Engineer: The target is a bacterial YdhG-like domain-containing protein: MAAEKTIDAYILGLGDWRGEIVAALRHLIREAAPETRESIKWAQPVFESHGPFAYIKAFPRQVNFGFWRGADLDDPEGLLIGDGDRMRHVTITAPDQMRPDVFTAWVRQAVALNAAKGDPTRNR

The starting antibody Fv, numbered sequentially along each chain, is: VH: EVQLVESGAEVKKPGSSVKVSCKASGGSFDFKAVSWVRQAPGQGLEWMGGIYPIYGLANYAQKFQGRVTITADRSTSTVYMELSGLRSEDTAVYYCARRGIRKGVDAWALWGRGTLVTVSS VL: QSVLTQPPSASGTPGQRVTISCSGSSSNIGDYYVYWYQQLPGTAPKLLIYRDDQRPSGVPDRFSGSKSGTSASLAISGLRSEDEADYYCATYDSSLIRNVFGGGTKLTVL

Predicted starting complex, target first:
Amino acid sequence: MAAEKTIDAYILGLGDWRGEIVAALRHLIREAAPETRESIKWAQPVFESHGPFAYIKAFPRQVNFGFWRGADLDDPEGLLIGDGDRMRHVTITAPDQMRPDVFTAWVRQAVALNAAKGDPTRNR
Amino acid sequence: EVQLVESGAEVKKPGSSVKVSCKASGGSFDFKAVSWVRQAPGQGLEWMGGIYPIYGLANYAQKFQGRVTITADRSTSTVYMELSGLRSEDTAVYYCARRGIRKGVDAWALWGRGTLVTVSS
Amino acid sequence: QSVLTQPPSASGTPGQRVTISCSGSSSNIGDYYVYWYQQLPGTAPKLLIYRDDQRPSGVPDRFSGSKSGTSASLAISGLRSEDEADYYCATYDSSLIRNVFGGGTKLTVL
Repeated sequence: MAAEKTIDAYILGLGDWRGEIVAALRHLIREAAPETRESIKWAQPVFESHGPFAYIKAFPRQVNFGFWRGADLDDPEGLLIGDGDRMRHVTITAPDQMRPDVFTAWVRQAVALNAAKGDPTRNR
Repeated sequence: EVQLVESGAEVKKPGSSVKVSCKASGGSFDFKAVSWVRQAPGQGLEWMGGIYPIYGLANYAQKFQGRVTITADRSTSTVYMELSGLRSEDTAVYYCARRGIRKGVDAWALWGRGTLVTVSS
Repeated sequence: QSVLTQPPSASGTPGQRVTISCSGSSSNIGDYYVYWYQQLPGTAPKLLIYRDDQRPSGVPDRFSGSKSGTSASLAISGLRSEDEADYYCATYDSSLIRNVFGGGTKLTVL
């Protein structure tokens, strides 16, 4: 409980390849969007710029990298999945499934969308 | 091909400290967690702790909390494990281990050769 | 003691099939991938099986892993004298929030 109040603690709580993926995604987000606020919400890393734009969630056999405005992101390869109105995620089931250039572009787009449209939890 | 090169064997007196090094000889270092595992003579493998070098994030098994410190030097791709307050039961081979670079393999495929630490009066 | 239970020893004769069990719980084997390590005398552990049943290149196909519920098994077919070693299962444990090893099984080839 208290050990997961920070993303540092969340990474430490994943004593395997999933922790490496979460650390790499956090680094990627910080590089792509340096003014991002990060926190633990809903028991997972959440990244905010004019409201939430991305999250990371580790499961026993995968790591999901998700976006509140995922339906609006440029995804010509069809990597983003989900059946809701806006939220989408990509599923990483092995360390070699990281796509740094693609993910960086999505982070930049997601931050720009929130800046232009406002907090996705309050807007459509 | 990546190798983990550990520092040499050490003989220590009770109450002293030991610092064992583990240098990665190539490949990515920053995002590869390094674990320390020890093995006392005739005993099994015992996880001591590990570190994510990019952030200096270290975690320790409860048994060693307060006695072990794991650090990383990203400029030399080296991880260190320091164990203080040594006792005779700390006599063991100390291994570093991490995930290799081979696609699809998510386990500790890369191990150092081990560092024997002997604690004797 | 480890939260992963292995028999302390196992034995067989050349050509036989031997199995080594690893018993855990829903907080480890039940939810997470199991890994097996071989440790030859005087050497560092070597990854033998990952993700329950996968072999890295260079590991002969006479080594196989399996999992059912909260138990895992390593099978060695066509047993050879060079298989005489200690064998460890390993997995993540969500209650301990770390990787754990089984106690190890010493395999003797008679």

Analyst: All structures and binding outcomes here are computational predictions, and none has been measured.

Engineer: Light Tyr33, in CDR-L1, rests against target Arg61. What does Tyr33→Phe do?

Analyst: Predicted affinity holds steady. Phenylalanine keeps that contact, so the hydroxyl seems dispensable. The working design stays as it is.

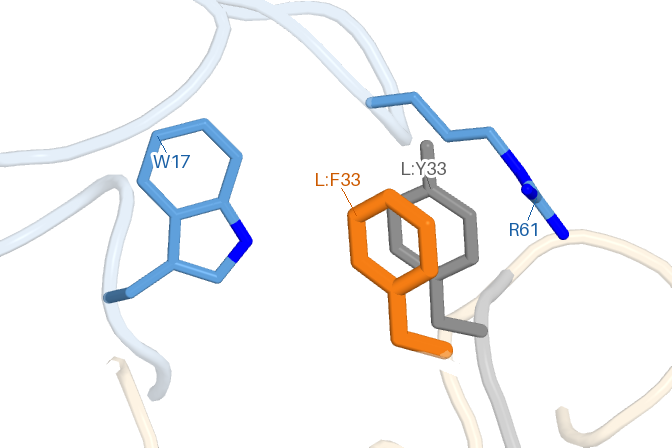
Light Tyr33→Phe near target Trp17 and Arg61, with the old side chain gray, the new one orange and target residues blue. Each close-up shows one of several predicted models, with close polar atoms joined by dashes; the text goes by what most predictions agree on, which may be fewer bonds.

Engineer: And light Ile97→Asn in CDR-L3? The isoleucine touches target Gly13.

Analyst: Predicted affinity rises, and this becomes the working design. Asparagine still touches Gly13, while light Tyr92 loses target Gly15. These contacts don't explain the gain.

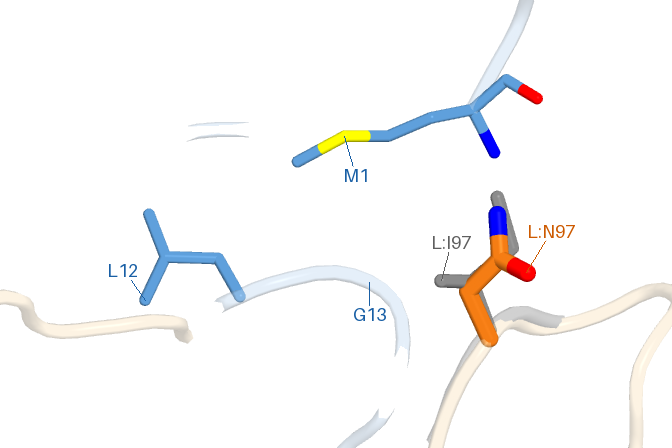
Light Ile97→Asn with target Leu12 and Gly13.

Engineer: Next come heavy Phe31→Tyr, Leu57→Val and Asn59→His. In CDR-H1, Phe31 covers target Ala23, Ala24 and His27. In CDR-H2, Leu57 meets target Asp8, Ile11 and Leu12, and Asn59 hydrogen-bonds to Leu12's backbone.

Analyst: Predicted affinity falls sharply. Tyr31 gains a hydrogen bond to His27 but leaves Ala23, Val57 misses Ile11, and His59 loses the backbone bond. A looser fit against these helices may be responsible, though no single mutation can be blamed.

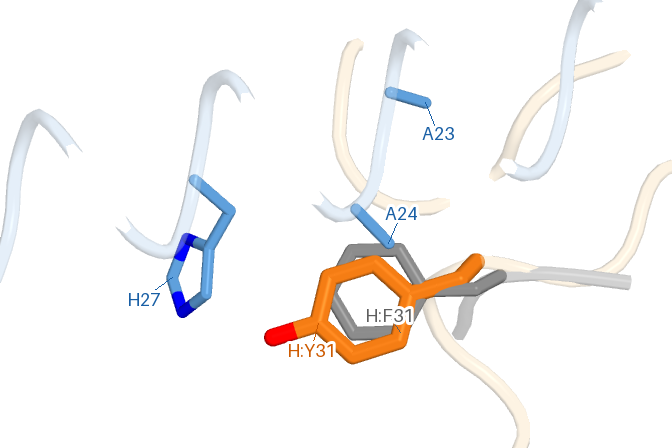
Heavy Phe31→Tyr with target Ala23, Ala24 and His27.

Engineer: Light Asn99, in CDR-L3, hydrogen-bonds to the backbone of target Gly15. How does Asn99→Asp fare?

Analyst: It is predicted to be harmless, but no improvement, and isn't kept. The bond goes and the new negative charge sits near target Asp16. A salt bridge appearing between heavy Lys32 and target Glu20 may compensate.

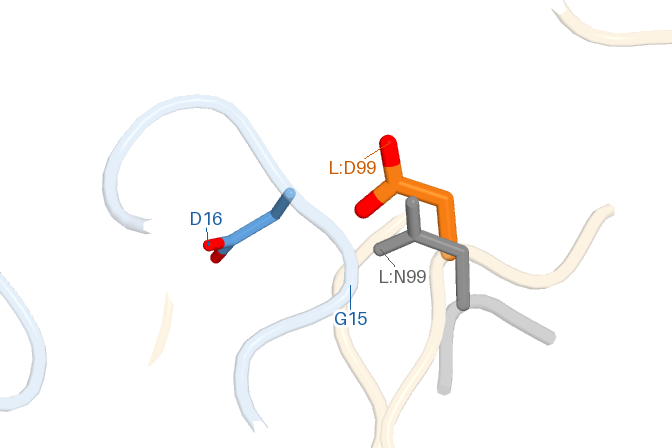
Light Asn99→Asp with target Gly15 and Asp16.

Engineer: What about light Tyr92→Trp, also in CDR-L3? The tyrosine bonds to target Gly13's backbone and touches Leu14.

Analyst: This one is predicted to be helpful and joins the working design. Tryptophan gives up the hydrogen bond but lies across Gly13, Leu14 and Gly15. Glycines leave the backbone exposed, which probably suits a broad, flat ring.

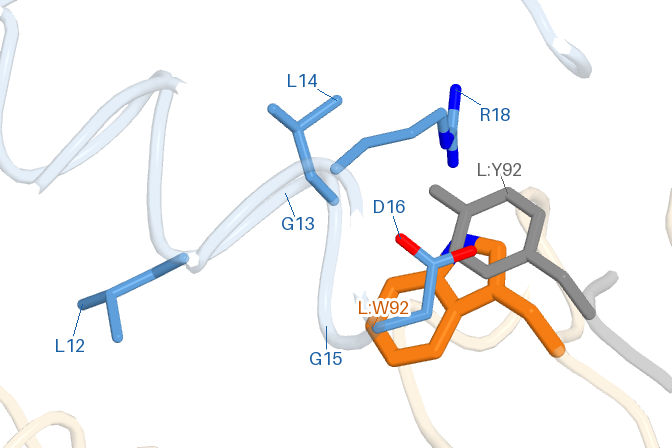
Light Tyr92→Trp with target Gly13, Leu14 and Gly15.

Engineer: Now take heavy Lys32→Tyr, Ile101→Thr and Lys103→Gly. Lys32 grazes target Glu20. In CDR-H3, Ile101 has no lasting contact and Lys103 leans on target Asp96.

Analyst: Predicted affinity is essentially unchanged, so none is adopted. Tyr32 and Thr101 remain peripheral, and Gly103 hardly reaches Asp96. That lysine contact may matter little, or the effects may cancel.

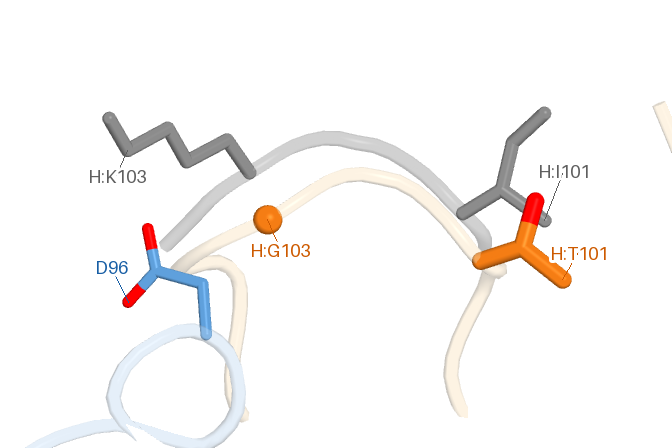
Heavy Lys103→Gly and Ile101→Thr with target Asp96.

Engineer: Another mutant combines heavy Arg99→Ser with light Tyr32→Arg and Tyr33→Thr. Arg99, in CDR-H3, forms a salt bridge with target Glu20 and touches Pro95. Tyr32 sits against target Arg18 and Pro60, and Tyr33 against Trp17 and Arg61.

Analyst: Together they are predicted to be harmful. Ser99 makes a hydrogen bond to Glu20 in place of the bridge, and Thr33 loses contact. Arg32 bonds to the target backbone at Gly13 and Leu14 but brings positive charge near Arg18. Lost charge pairing, lost aromatic packing and repulsion could all contribute.

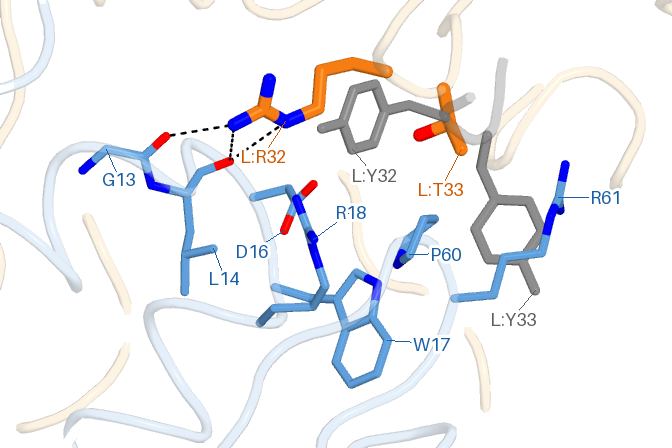
Light Tyr32→Arg and Tyr33→Thr with target Trp17, Arg18, Pro60 and Arg61.

Engineer: What happens with heavy Phe31→Asn and Ala58→Ser plus light Trp92→Leu? Phe31 contacts target Ala24 and His27, Ala58 only brushes Leu12, and Trp92 spans Gly13 to Gly15.

Analyst: There is a large fall in predicted affinity. Asn31 scarcely meets the target, Ser58 stays marginal, and Leu92 shifts to Gly15 and Asp16. Removing the aromatic surfaces is a plausible cause, though their shares can't be separated.

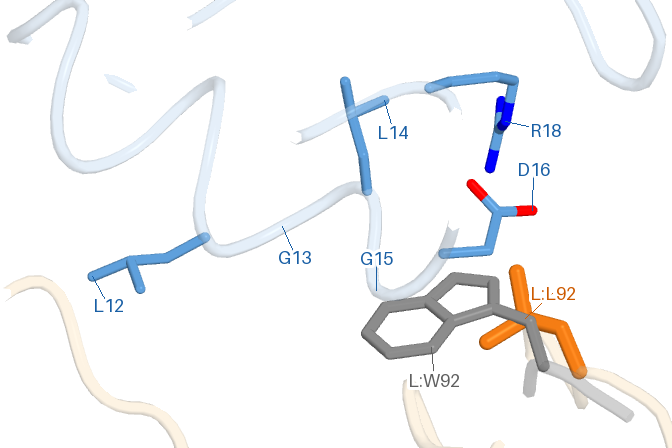
Light Trp92→Leu with target Gly13, Leu14, Gly15 and Asp16.

Engineer: Heavy Tyr52, in CDR-H2, nestles among target Ile11, Leu12, Gly19 and Glu20 and bonds to Gly15's backbone. What does Tyr52→Arg alone do?

Analyst: Predicted affinity falls steeply. Arginine keeps Gly19 and Glu20 and bonds to Leu14's backbone, but abandons Ile11 and Leu12. Heavy Ala33 also loses its backbone bond to Glu20. Despite the nearby acid, this site seems to need a ring against the hydrophobic residues more than a positive charge.

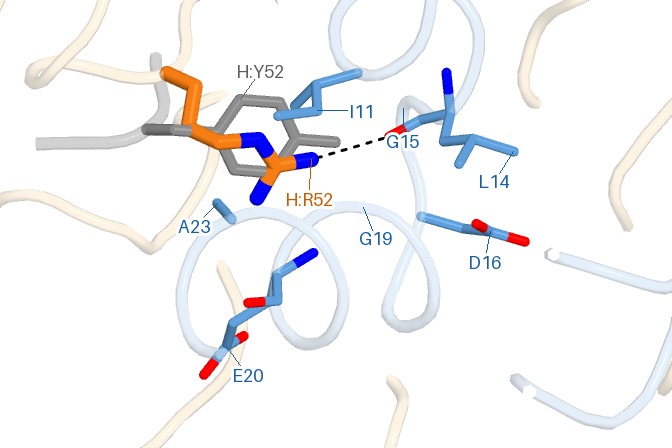
Heavy Tyr52→Arg with target Ile11, Leu14, Gly15, Gly19 and Glu20.

Engineer: How about heavy Ala33→Lys, Arg99→Lys and Lys103→His? Ala33, in CDR-H1, holds target Glu20 through packing and that backbone bond. Arg99 pairs with Glu20 and touches Pro95, and Lys103 touches Asp96.

Analyst: The set is predicted to be very harmful. Most direct contacts survive, including the salt bridge, although Lys99 misses Pro95. Heavy Tyr52 and Gly104 lose their bonds to target Gly15 and Asp96. Perhaps a long lysine at 33 crowds its neighbors, but nothing isolates it.

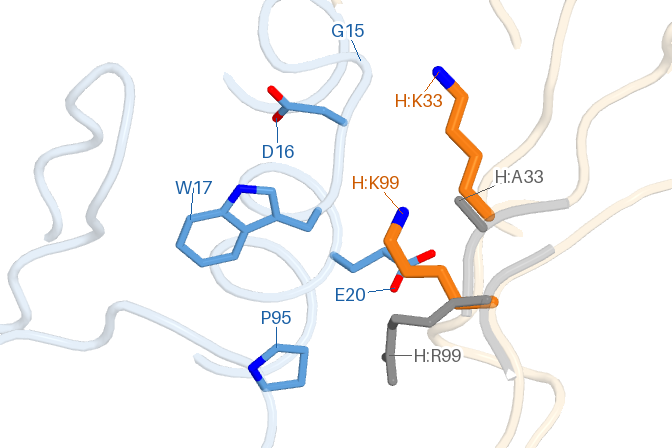
Heavy Arg99→Lys and Ala33→Lys with target Glu20 and Pro95.

Engineer: Consider heavy Tyr55→Phe and Arg99→Pro with light Trp92→Leu. Tyr55, in CDR-H2, lies along target Ala23, Arg26 and His27, bonding to His27's backbone. Arg99 has its Glu20 bridge, and Trp92 covers Gly13 to Gly15.

Analyst: Predicted affinity falls. Phe55 preserves the packing without the hydrogen bond, Pro99 cannot pair with Glu20, and Leu92 retains only Gly15. Any of these losses could account for it.

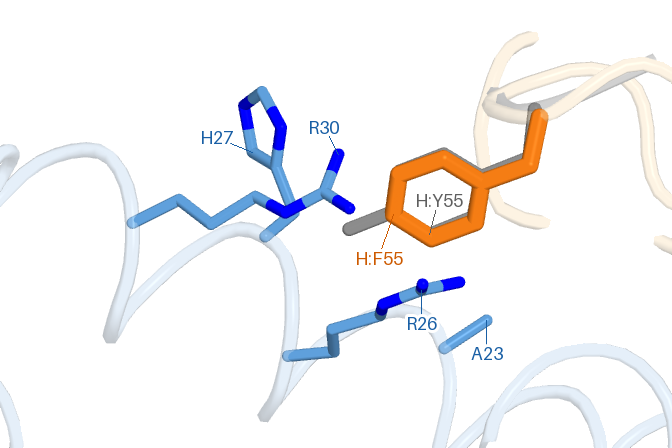
Heavy Tyr55→Phe with target Ala23, Arg26 and His27.

Engineer: And heavy Ala58→Gly and Gly104→Pro with light Tyr35→Trp? Ala58 skims target Leu12, Gly104 in CDR-H3 bonds through its backbone to Asp96, and Tyr35 in CDR-L1 grazes Trp17.

Analyst: That mutant is predicted to bind much more weakly. Gly58 remains marginal, and neither Pro104 nor Trp35 holds a contact. Proline lacks a backbone NH and restricts loop shape, which may break the Asp96 bond, but the other mutations could also matter.

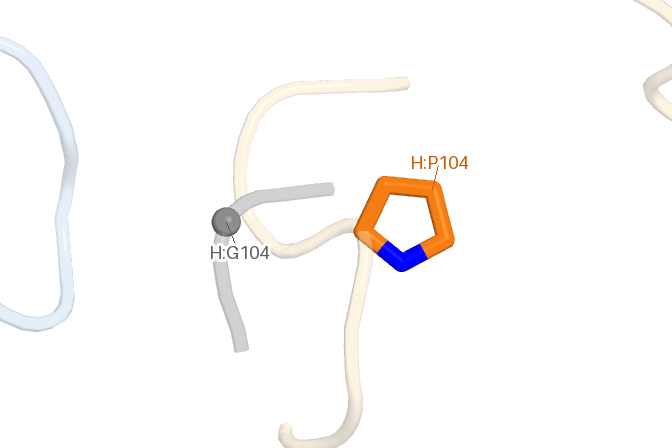
Heavy Gly104→Pro, with the old binder overlaid on the new pose and no target residue close enough to draw.

Engineer: What of heavy Lys32→Tyr and Lys103→Gly, this time with Ala107→Gly? The lysines brush target Glu20 and touch Asp96, respectively. Ala107, in CDR-H3, has no stable contact.

Analyst: Predicted affinity rises, and all three enter the working design. The new residues make little or no contact, but heavy Tyr52 adds a bond to target Leu14's backbone and heavy Arg99 packs against Glu20. The earlier mutant with Ile101→Thr instead of Ala107→Gly was neutral, so Gly107 may let the loop settle, or Thr101 may have masked a benefit.

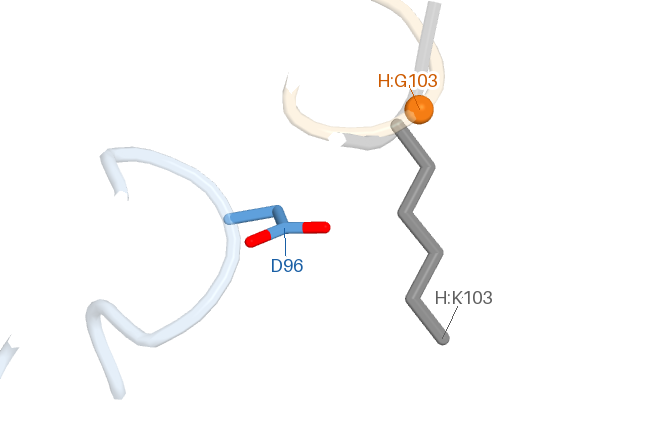
Heavy Lys103→Gly with target Asp96.

Engineer: Next are heavy Tyr32→Lys and Tyr52→Gly with light Tyr32→Trp. Heavy Tyr32 is just within reach of target Glu20, Tyr52 fills the site between Ile11 and Glu20, and light Tyr32 contacts Arg18 and Pro60.

Analyst: Predicted affinity drops drastically, and no reliable bound arrangement emerges, so new contacts can't be described. Losing the Tyr52 ring is the likeliest cause, given the arginine result, though it isn't isolated here.

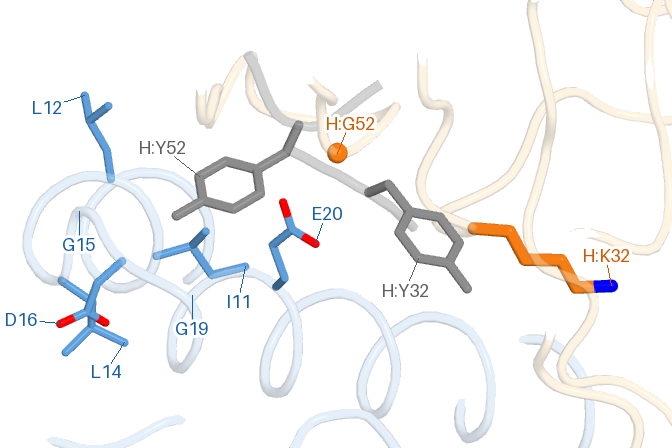
Heavy Tyr52→Gly and Tyr32→Lys with target Ile11, Leu12, Gly19 and Glu20.

Engineer: Light Asn97 now only skirts target Leu12 and Gly13. What does Asn97→Gln do?

Analyst: Predicted affinity stays level, and asparagine remains. Glutamine lightly brushes target Glu4 and Gly13, suggesting an edge position that accepts either amide.

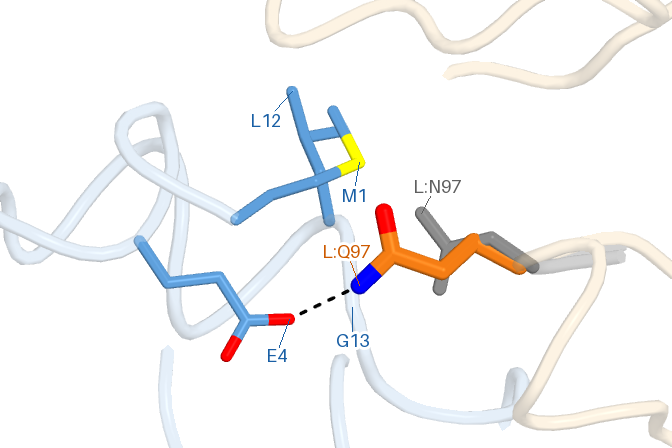
Light Asn97→Gln with target Glu4, Leu12 and Gly13.

Engineer: Which design is best overall, and what does this target want?

Analyst: The best carries heavy Lys32→Tyr, Lys103→Gly and Ala107→Gly with light Tyr92→Trp and Ile97→Asn, and its predicted affinity is far above the start: VH: EVQLVESGAEVKKPGSSVKVSCKASGGSFDFYAVSWVRQAPGQGLEWMGGIYPIYGLANYAQKFQGRVTITADRSTSTVYMELSGLRSEDTAVYYCARRGIRGGVDGWALWGRGTLVTVSS VL: QSVLTQPPSASGTPGQRVTISCSGSSSNIGDYYVYWYQQLPGTAPKLLIYRDDQRPSGVPDRFSGSKSGTSASLAISGLRSEDEADYYCATWDSSLNRNVFGGGTKLTVL

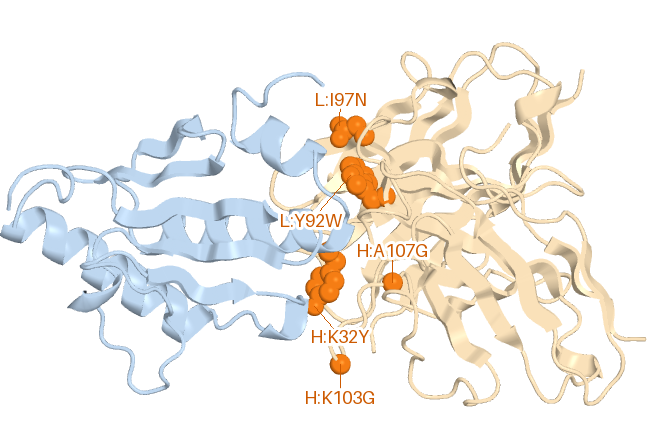
The final complex, with the target pale blue, the binder pale orange and side chains that differ from the start as orange spheres.

Analyst: The predictions favor aromatic rings over the target's helices and glycine-rich turn. The clearest cases are heavy Tyr52 against target Ile11 and Leu12, and light Trp92 across Gly13 to Gly15. Light 97 does better with an amide than with isoleucine, and light 33 accepts tyrosine or phenylalanine.

Less directly, the combined mutants support keeping heavy Phe31, Tyr55 and Leu57 on the helices, and light Tyr32 by target Arg18 and Pro60. They also favor heavy Arg99 and a small Ala33 at target Glu20, and glycines at heavy 104 and 107. Avoid replacing the central rings with small or charged side chains, and be wary of proline in CDR-H3.